Mutating a minibinder against Darcynin

The target was Darcynin, from Alphaproteobacteria.

Target sequence: MTWTIFVTLRATPQWLQQTPQDRETIAAACLAEVMVDDRVTMRFFDAEAFSGVCSDVAVFETTDMVAYYFTMERLRNTALISAPYFEIVAIIPALENGFRLFRRAEQERAA

Starting binder sequence: GFGSITIEELRRALEEIARDDEKARRFFEFFLEKLERLAGGGDSSREPIKDPARLERTLRSAYRFADFLSPQARQRFAAFIERLAR

Structure prediction before any mutation:
């Protein structure tokens, strides 16, 4: 069963003071040490132009929520969080098509 | 392999990979500082990396996040990782 976790983030003044080139290298180096477990994948989205509550959204996918938890612990130990360059605004775990999964399970139990 | 490389050897290899790509040079300089702390590179740059499994996972992850490097630097980086894996 695949979990999708939406992590909404707000860039700090410390991040906004970095040059675009430095932001690119800092983020890549920090994420390289975070994303070392292939059971967890991440996609990153710029949201600043569209959202009043967050600047970015990191979307994690995993079948192993403990692997996700360890990944988040690594993230908290990087400059992305500790400098701080970003603040975590919300963490929203979700199941894609969760109702369809529920219905399938109900059908299998009734068989 | 990953169990025999020292911090000094790793630094020299990354500098060669980045020899003609300024973005790669800056990435590896910043990344190497973090890697030395994570891989337990300790007080001696001439000793083998203390956690080779973590070094391998971290280098493979770094390759995945290095899309902004030149094609030549990316190719040299991939080749380096493969040589260490043997």
């Amino acid at each position: 069963m695949t979990w999708t976790i939406f992590v909404t983030l707000r860039a700090t003044p410390q991040w906004l003071q970095q040059t675009p080139q430095d932001r690119e290298t800092i983020a890549a180096a920090c994420l390289a040490e975070v994303m070392v477990d292939d059971r967890v994948t991440m996609r990153f989205f710029d949201a600043e132009a569209f959202s009043g509550v967050c600047s970015d959204v990191a979307v994690f996918e995993t079948t192993d929520m403990v692997a996700y938890y360890f990944t988040m612990e690594r993230l908290r130990n990087t400059a992305l969080i500790s400098a701080p360059y970003f603040e975590i605004v919300a963490i929203i775990p979700a199941l894609e098509n969760g109702f369809r999964l529920f219905r399938r399970a109900e059908q299998e139990r009734a068989a | 392999g990953f169990g025999s490389i020292t911090i000094e050897e790793l630094r020299r290899a990354l500098e060669e990979i980045a020899r003609d790509d300024e973005k790669a040079r800056r990435f590896f300089e910043f990344f190497l500082e973090k890697l030395e702390r994570l891989a337990g590179g300790g007080d001696s740059s001439r000793e083998p990396i203390k956690d080779p499994a973590r070094l391998e996972r971290t280098l493979r992850s770094a390759y995945r996040f290095a899309d902004f490097l030149s094609p030549q630097a990316r190719q040299r980086f991939a080749a380096f990782i493969e040589r260490l894996a043997r």

Every structure and every effect on binding described here was computed, not measured in an experiment.

The first trial made the mutation S61D in helix 3 of the binder, and it was predicted to be very harmful to binding. S61 had rested against target A32 and hydrogen-bonded to the backbone of A32 and M35. The variant could not be placed reliably on the target. Aspartate is charged and cannot donate a hydrogen bond as serine does, which probably made it a poor neighbor for that backbone. The starting design remained the parent, the best design so far and the basis for the next trial.

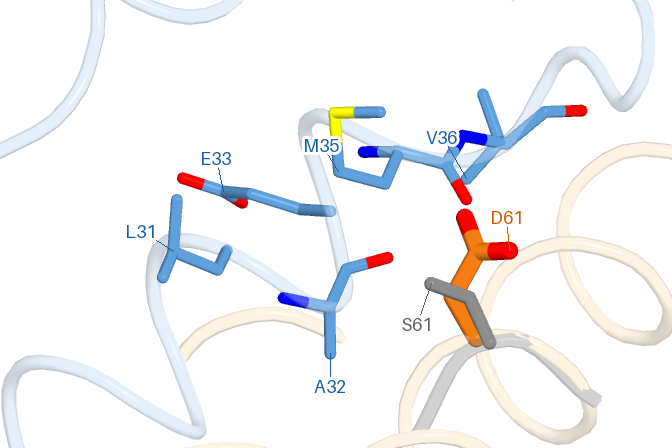
S61D is overlaid on the parent's pose near target L31, A32, E33, M35 and V36, with the old side chain gray, the new one orange and target residues blue. Here and below, any dashes link polar atoms that lie close in one sampled model; the text goes by what most predictions agree on, which may be fewer bonds.

Against the parent, F27E in helix 2 was predicted to leave a far poorer binder. F27 had covered target A28 and A29, and no dependable binding position emerged with glutamate. Alanines on a helix offer a low, nonpolar surface that suits a ring and likely gives a buried charge nothing to pair with.

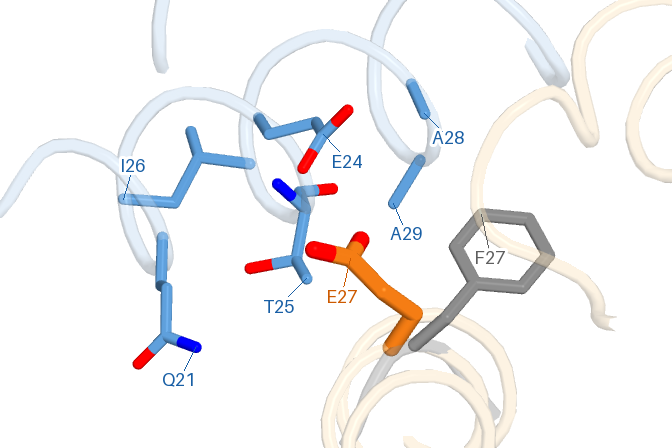
F27E is overlaid on the parent's pose beside target T25, A28 and A29.

For S61Y, the computed verdict was a severely impaired binder. How the variant sat on the target was uncertain. Tyrosine retains a hydroxyl, but carries it at the end of a large ring, probably too far out to replace serine's bonds to the backbone of target A32 and M35.

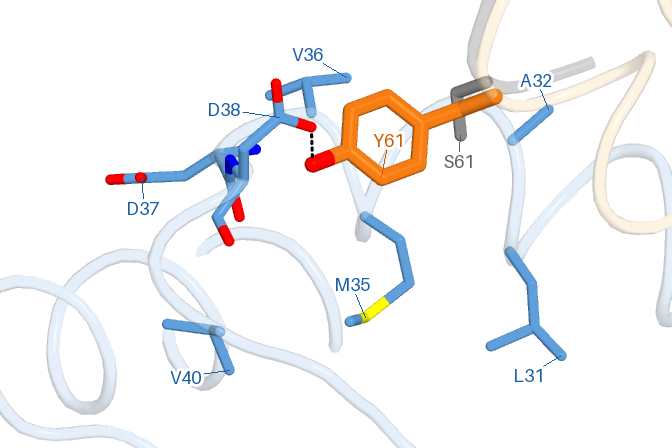
S61Y is shown with target residues including L31, A32, M35 and V36.

With R57F in helix 3, modelled association with the target was strongly disfavored relative to the parent. R57 had lain against target V36, while the variant gave no trustworthy complex. Phenylalanine might seem a natural partner for valine, but this loop of the target may need arginine's flexibility or its polar tip.

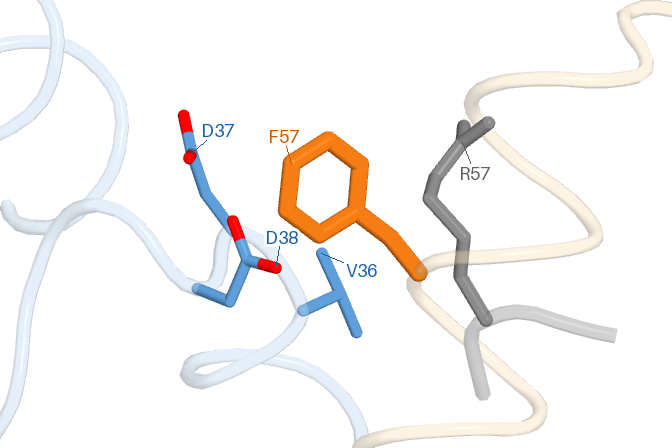
R57F is overlaid on the parent's pose near target V36, D37 and D38.

K23S, in helix 2, was inconsequential for predicted binding and was not kept. K23 had only grazed target Q21, E24 and T25, and serine just brushed T25. The lysine apparently contributed little in this design, so shortening it cost little.

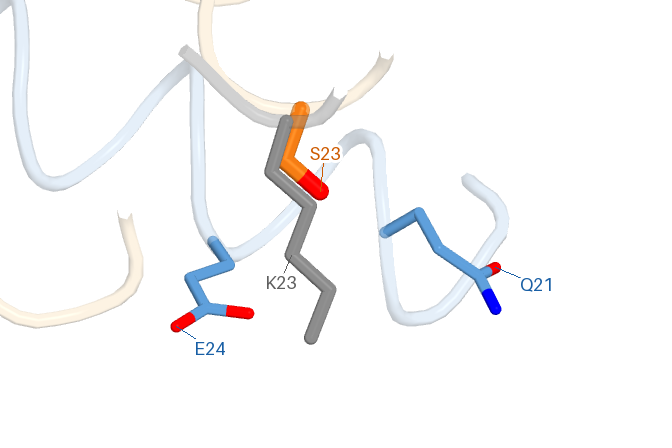
K23S is shown with target Q21 and E24.

Together, F30S in helix 2 and F65I in helix 3 were predicted to make a much poorer binder. F30 had contacted target I26, A29 and C30, and F65 had covered target A28, L31, A32 and M35. The double mutant's placement was unreliable. Shrinking both side chains plausibly removed too much nonpolar packing, though neither mutation could be blamed individually.

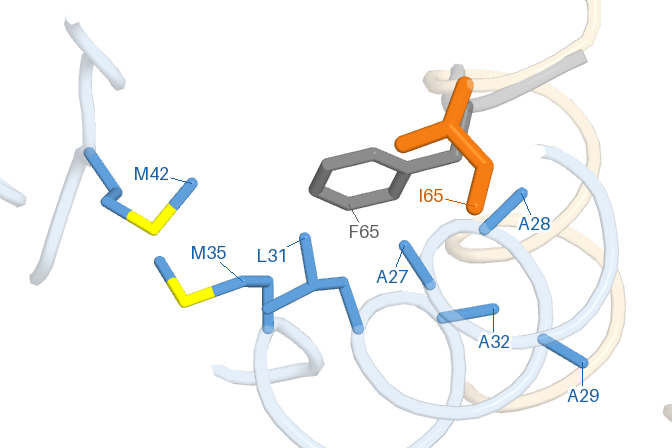
F65I is overlaid on the parent's pose among target A28, L31, A32 and M35.

The prediction for R26L, in helix 2, was a badly impaired binder. R26 had made only glancing contact with target Q21 and D22, yet the leucine variant had no well-defined position on the target. Losing a positive charge near an aspartate may have mattered, but such faint contacts did not explain so large an effect.

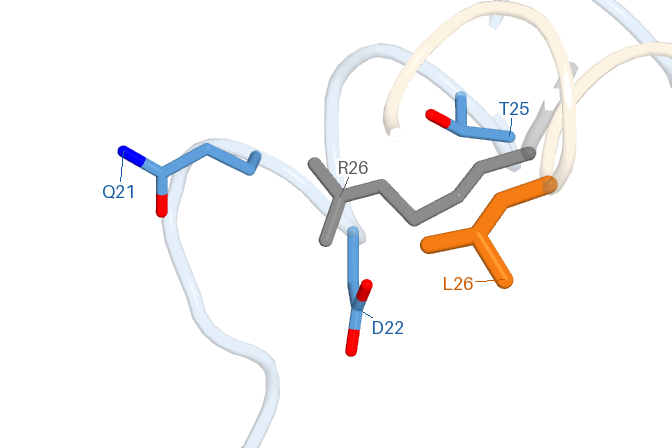
R26L is shown with target Q21, D22 and T25.

For the binder carrying S61L, computed association was heavily disfavored, and no credible bound arrangement was found. Leucine's side chain cannot reproduce serine's hydrogen bonds to the backbone of target A32 and M35, and its bulk likely crowded a spot where the two chains came close.

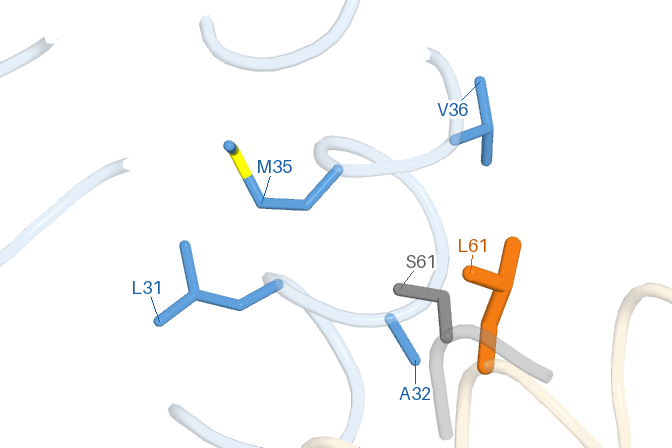
S61L is shown with target L31, A32, M35 and V36.

F68I, in a binder loop, was very damaging to predicted binding. F68 had spread across target E24, T25 and A28, whereas the isoleucine's contacts could not be established. A shorter, branched side chain probably could not span that stretch of helix as a flat ring did, even though both are hydrophobic.

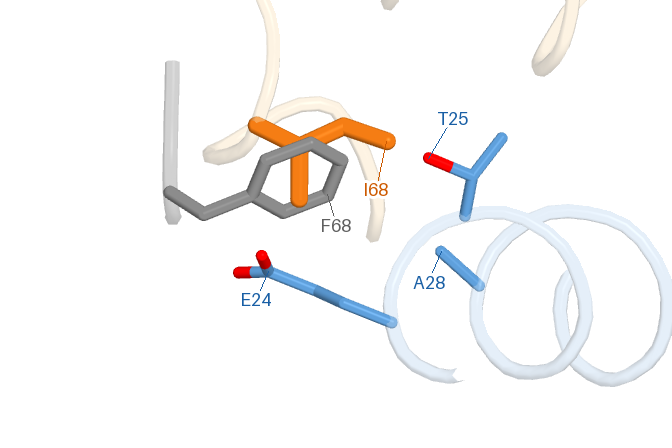
F68I is shown with target E24, T25 and A28.

S61A was predicted to leave a poorer binder, by a smaller margin than the earlier replacements at this position. Its placement was also uncertain. Alanine fits in serine's space but lacks the hydroxyl, which suggested that the bonds to the backbone of target A32 and M35 mattered in themselves, with bulk or charge adding a further penalty.

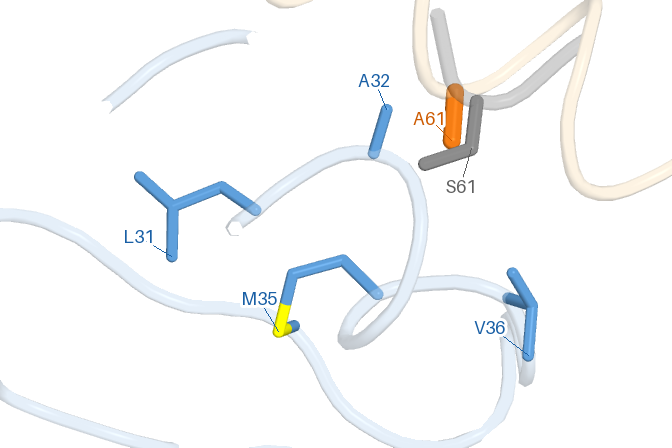
S61A is shown with target L31, A32, M35 and V36.

For F65Q, the computed verdict was an improved binder. Glutamine kept the ring's contacts with target A28, L31 and A32 but gave up M35. Elsewhere, binder F27 and F30 gained contact with target T25, F30 lost target A29, and binder D67 came near the similarly charged target E24. A slimmer, flexible side chain may have let the helices settle differently, although these mixed changes offered no clear cause. The variant became the parent.

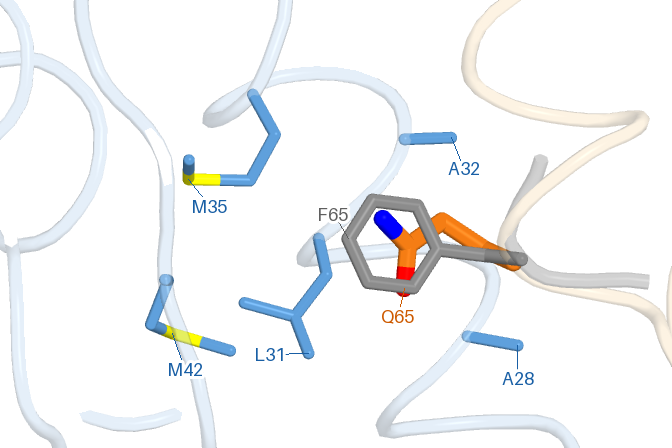
F65Q is shown with target A28, L31, A32, M35 and M42.

With K23Q and F30L added together in helix 2, modelled association was strongly favored over the parent. In that parent, K23 had leaned on target Q21 and formed a salt bridge with target E24. Glutamine kept the packing and hydrogen-bonded to target E24, T25 and the backbone of Q21. An amide can both donate and accept hydrogen bonds, which suits such a polar patch. Binder L30 retained the phenylalanine's contacts with target T25 and I26 and added A29.

Nearby, binder R26 took over from F27 against target T25, binder S61 gained a bond to the backbone of target L31, and binder Q65 lost contact with target A32. Either mutation or both could have driven the gain, and both were carried forward.

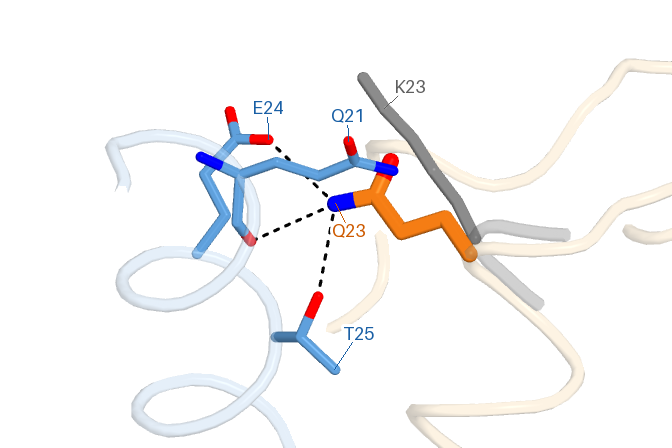
K23Q is shown with target Q21, E24 and T25.

The pair Q23S and R26I was very harmful to predicted binding. Serine made a hydrogen bond to target Q21 but lost glutamine's packing there and its bonds to target E24 and T25. Isoleucine rested on target T25, as arginine had. Serine's short reach was a plausible cause, but R26L had already fared badly alone, so losing the arginine may also have counted.

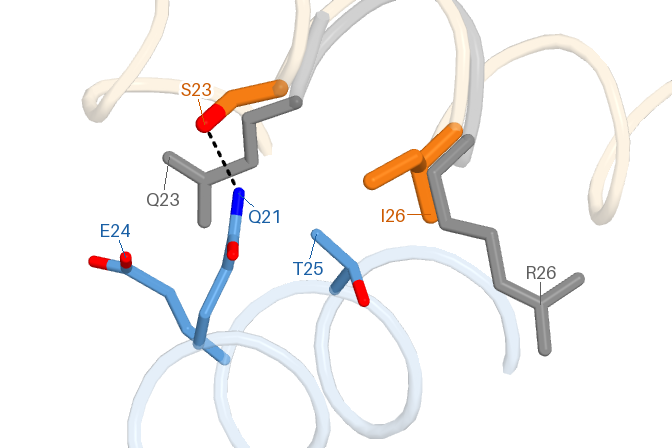
Q23S and R26I are shown with target Q21, E24 and T25.

Against the same parent, Q23Y was predicted to give a far poorer binder. Tyrosine still lay against target Q21 but made none of glutamine's hydrogen bonds to Q21, E24 and T25. This single mutation argued more directly that packing at binder position 23 could not substitute for well-placed polar groups.

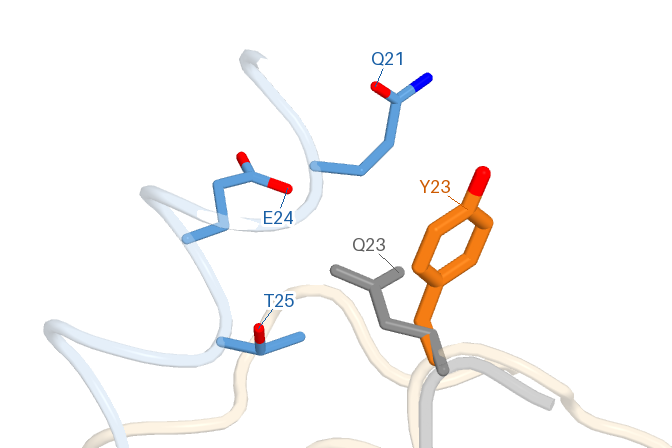
Q23Y is shown with target Q21, E24 and T25.

The prediction for K34G, in helix 2, was an improved binder. K34 had pressed against target A29, C30 and E33, while glycine scarcely reached E33. Binder R37 now formed a salt bridge with that glutamate, and binder R54 came close to another positive residue, target R74. Removing the lysine may have cleared the way for the salt bridge, outweighing the lost packing, the possible repulsion and glycine's usual cost in a helix. K34G joined the parent.

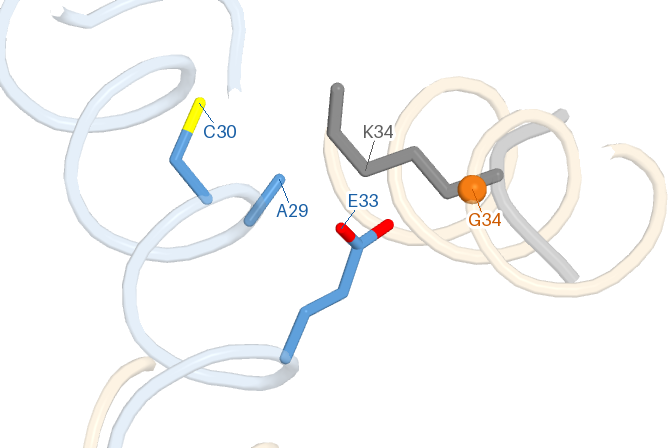
K34G is shown with target A29, C30 and E33.

For the binder carrying the loop mutation D67H, computed association was on par with the parent. D67 had sat near the negative charge of target E24, and histidine made no lasting contact. Any repulsion was presumably mild, since removing it brought no clear gain, and D67 stayed.

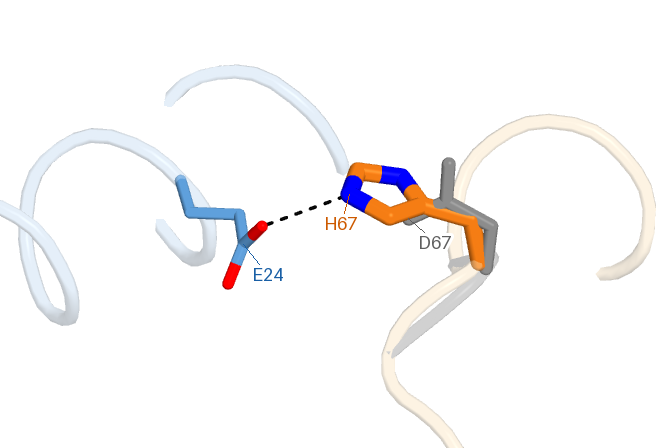
D67H is shown with target E24.

E82A, in helix 4, made no appreciable difference to predicted binding and was not kept. Neither glutamate nor alanine consistently touched the target, as expected for a position outside the interface.

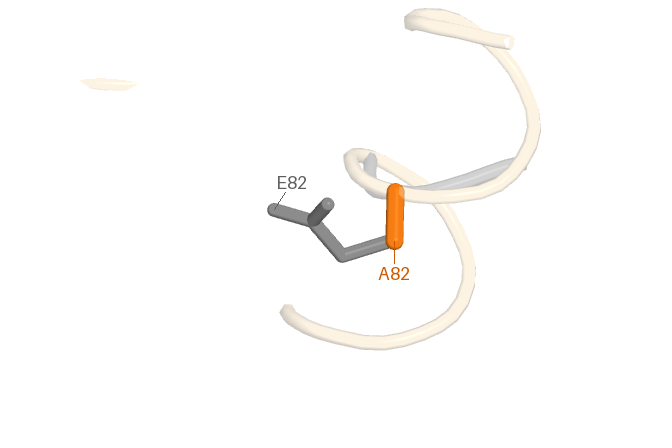
E82A is shown with no target residue close enough to draw.

Q23P was predicted to leave a poorer binder than the parent. Glutamine had contacted target Q21 and hydrogen-bonded to E24 and T25, whereas proline only skimmed T25. The missing bonds were again the likely cause, and proline can also strain a helix.

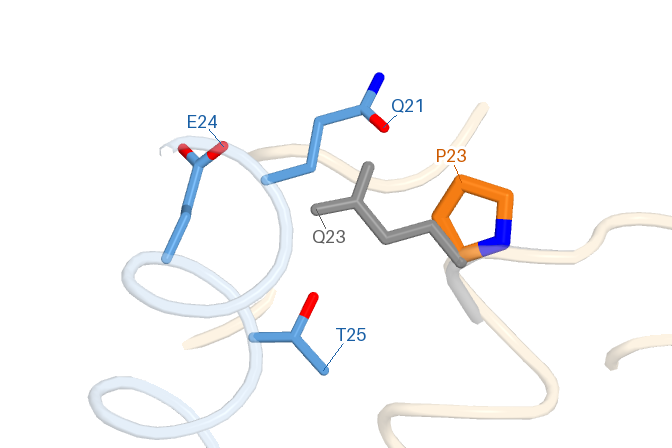
Q23P is shown with target Q21, E24 and T25.

For S61I, the computed verdict was a severely impaired binder. The parent's serine still bonded to the backbone of target A32 and M35, and the variant could not be positioned with any certainty. Like leucine, isoleucine probably added bulk where there was little room while removing the hydroxyl.

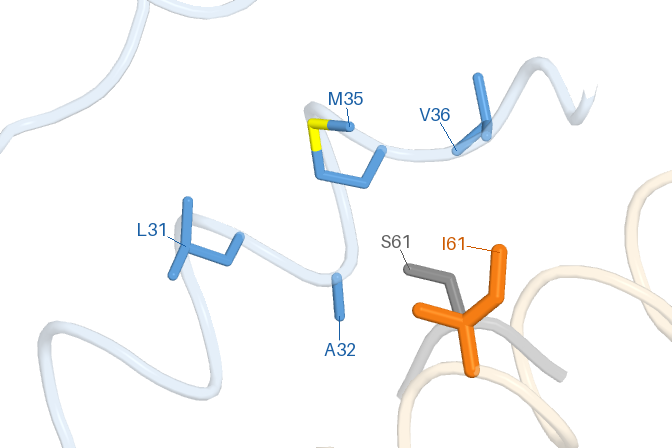
S61I is shown with target L31, A32, M35 and V36.

The best design overall carried K23Q, F30L, K34G and F65Q. It was predicted to bind far better than the starting design, and its interface was modelled with confidence.

Final binder sequence: GFGSITIEELRRALEEIARDDEQARRFFELFLEGLERLAGGGDSSREPIKDPARLERTLRSAYRQADFLSPQARQRFAAFIERLAR

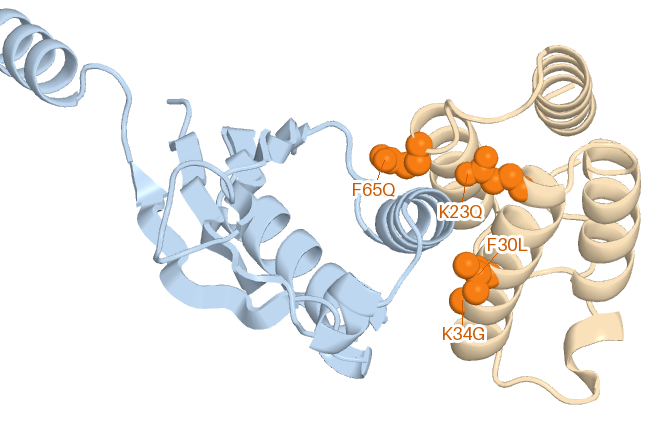
The final complex is shown with the target pale blue, the binder pale orange and the side chains that differ from the start as orange spheres.

Against Darcynin, the predictions favor nonpolar cover over the target helix from T25 to A32, supplied by binder F27, L30, F31 and F68. They prefer the aromatic ring to glutamate at binder position 27 and to isoleucine at 68, but glutamine to phenylalanine at 65. Leucine at 30 is supported only in combination with glutamine at 23.

Around that patch, they favor precise polar contacts. Binder Q23 reaches target Q21, E24 and T25 at one end, with binder R26 alongside. At the other, binder S61 bonds to the backbone of target A32 and M35, while binder R64 and R57 bond to the backbone of target M35 and V36, respectively. Glycine is preferred to lysine at binder position 34, perhaps because it lets binder R37 pair with target E33. The changes to avoid in the binder are replacing the small hydroxyl side chain of S61, giving up the hydrogen bonds of Q23, and exchanging R26 or R57 for a hydrophobic residue.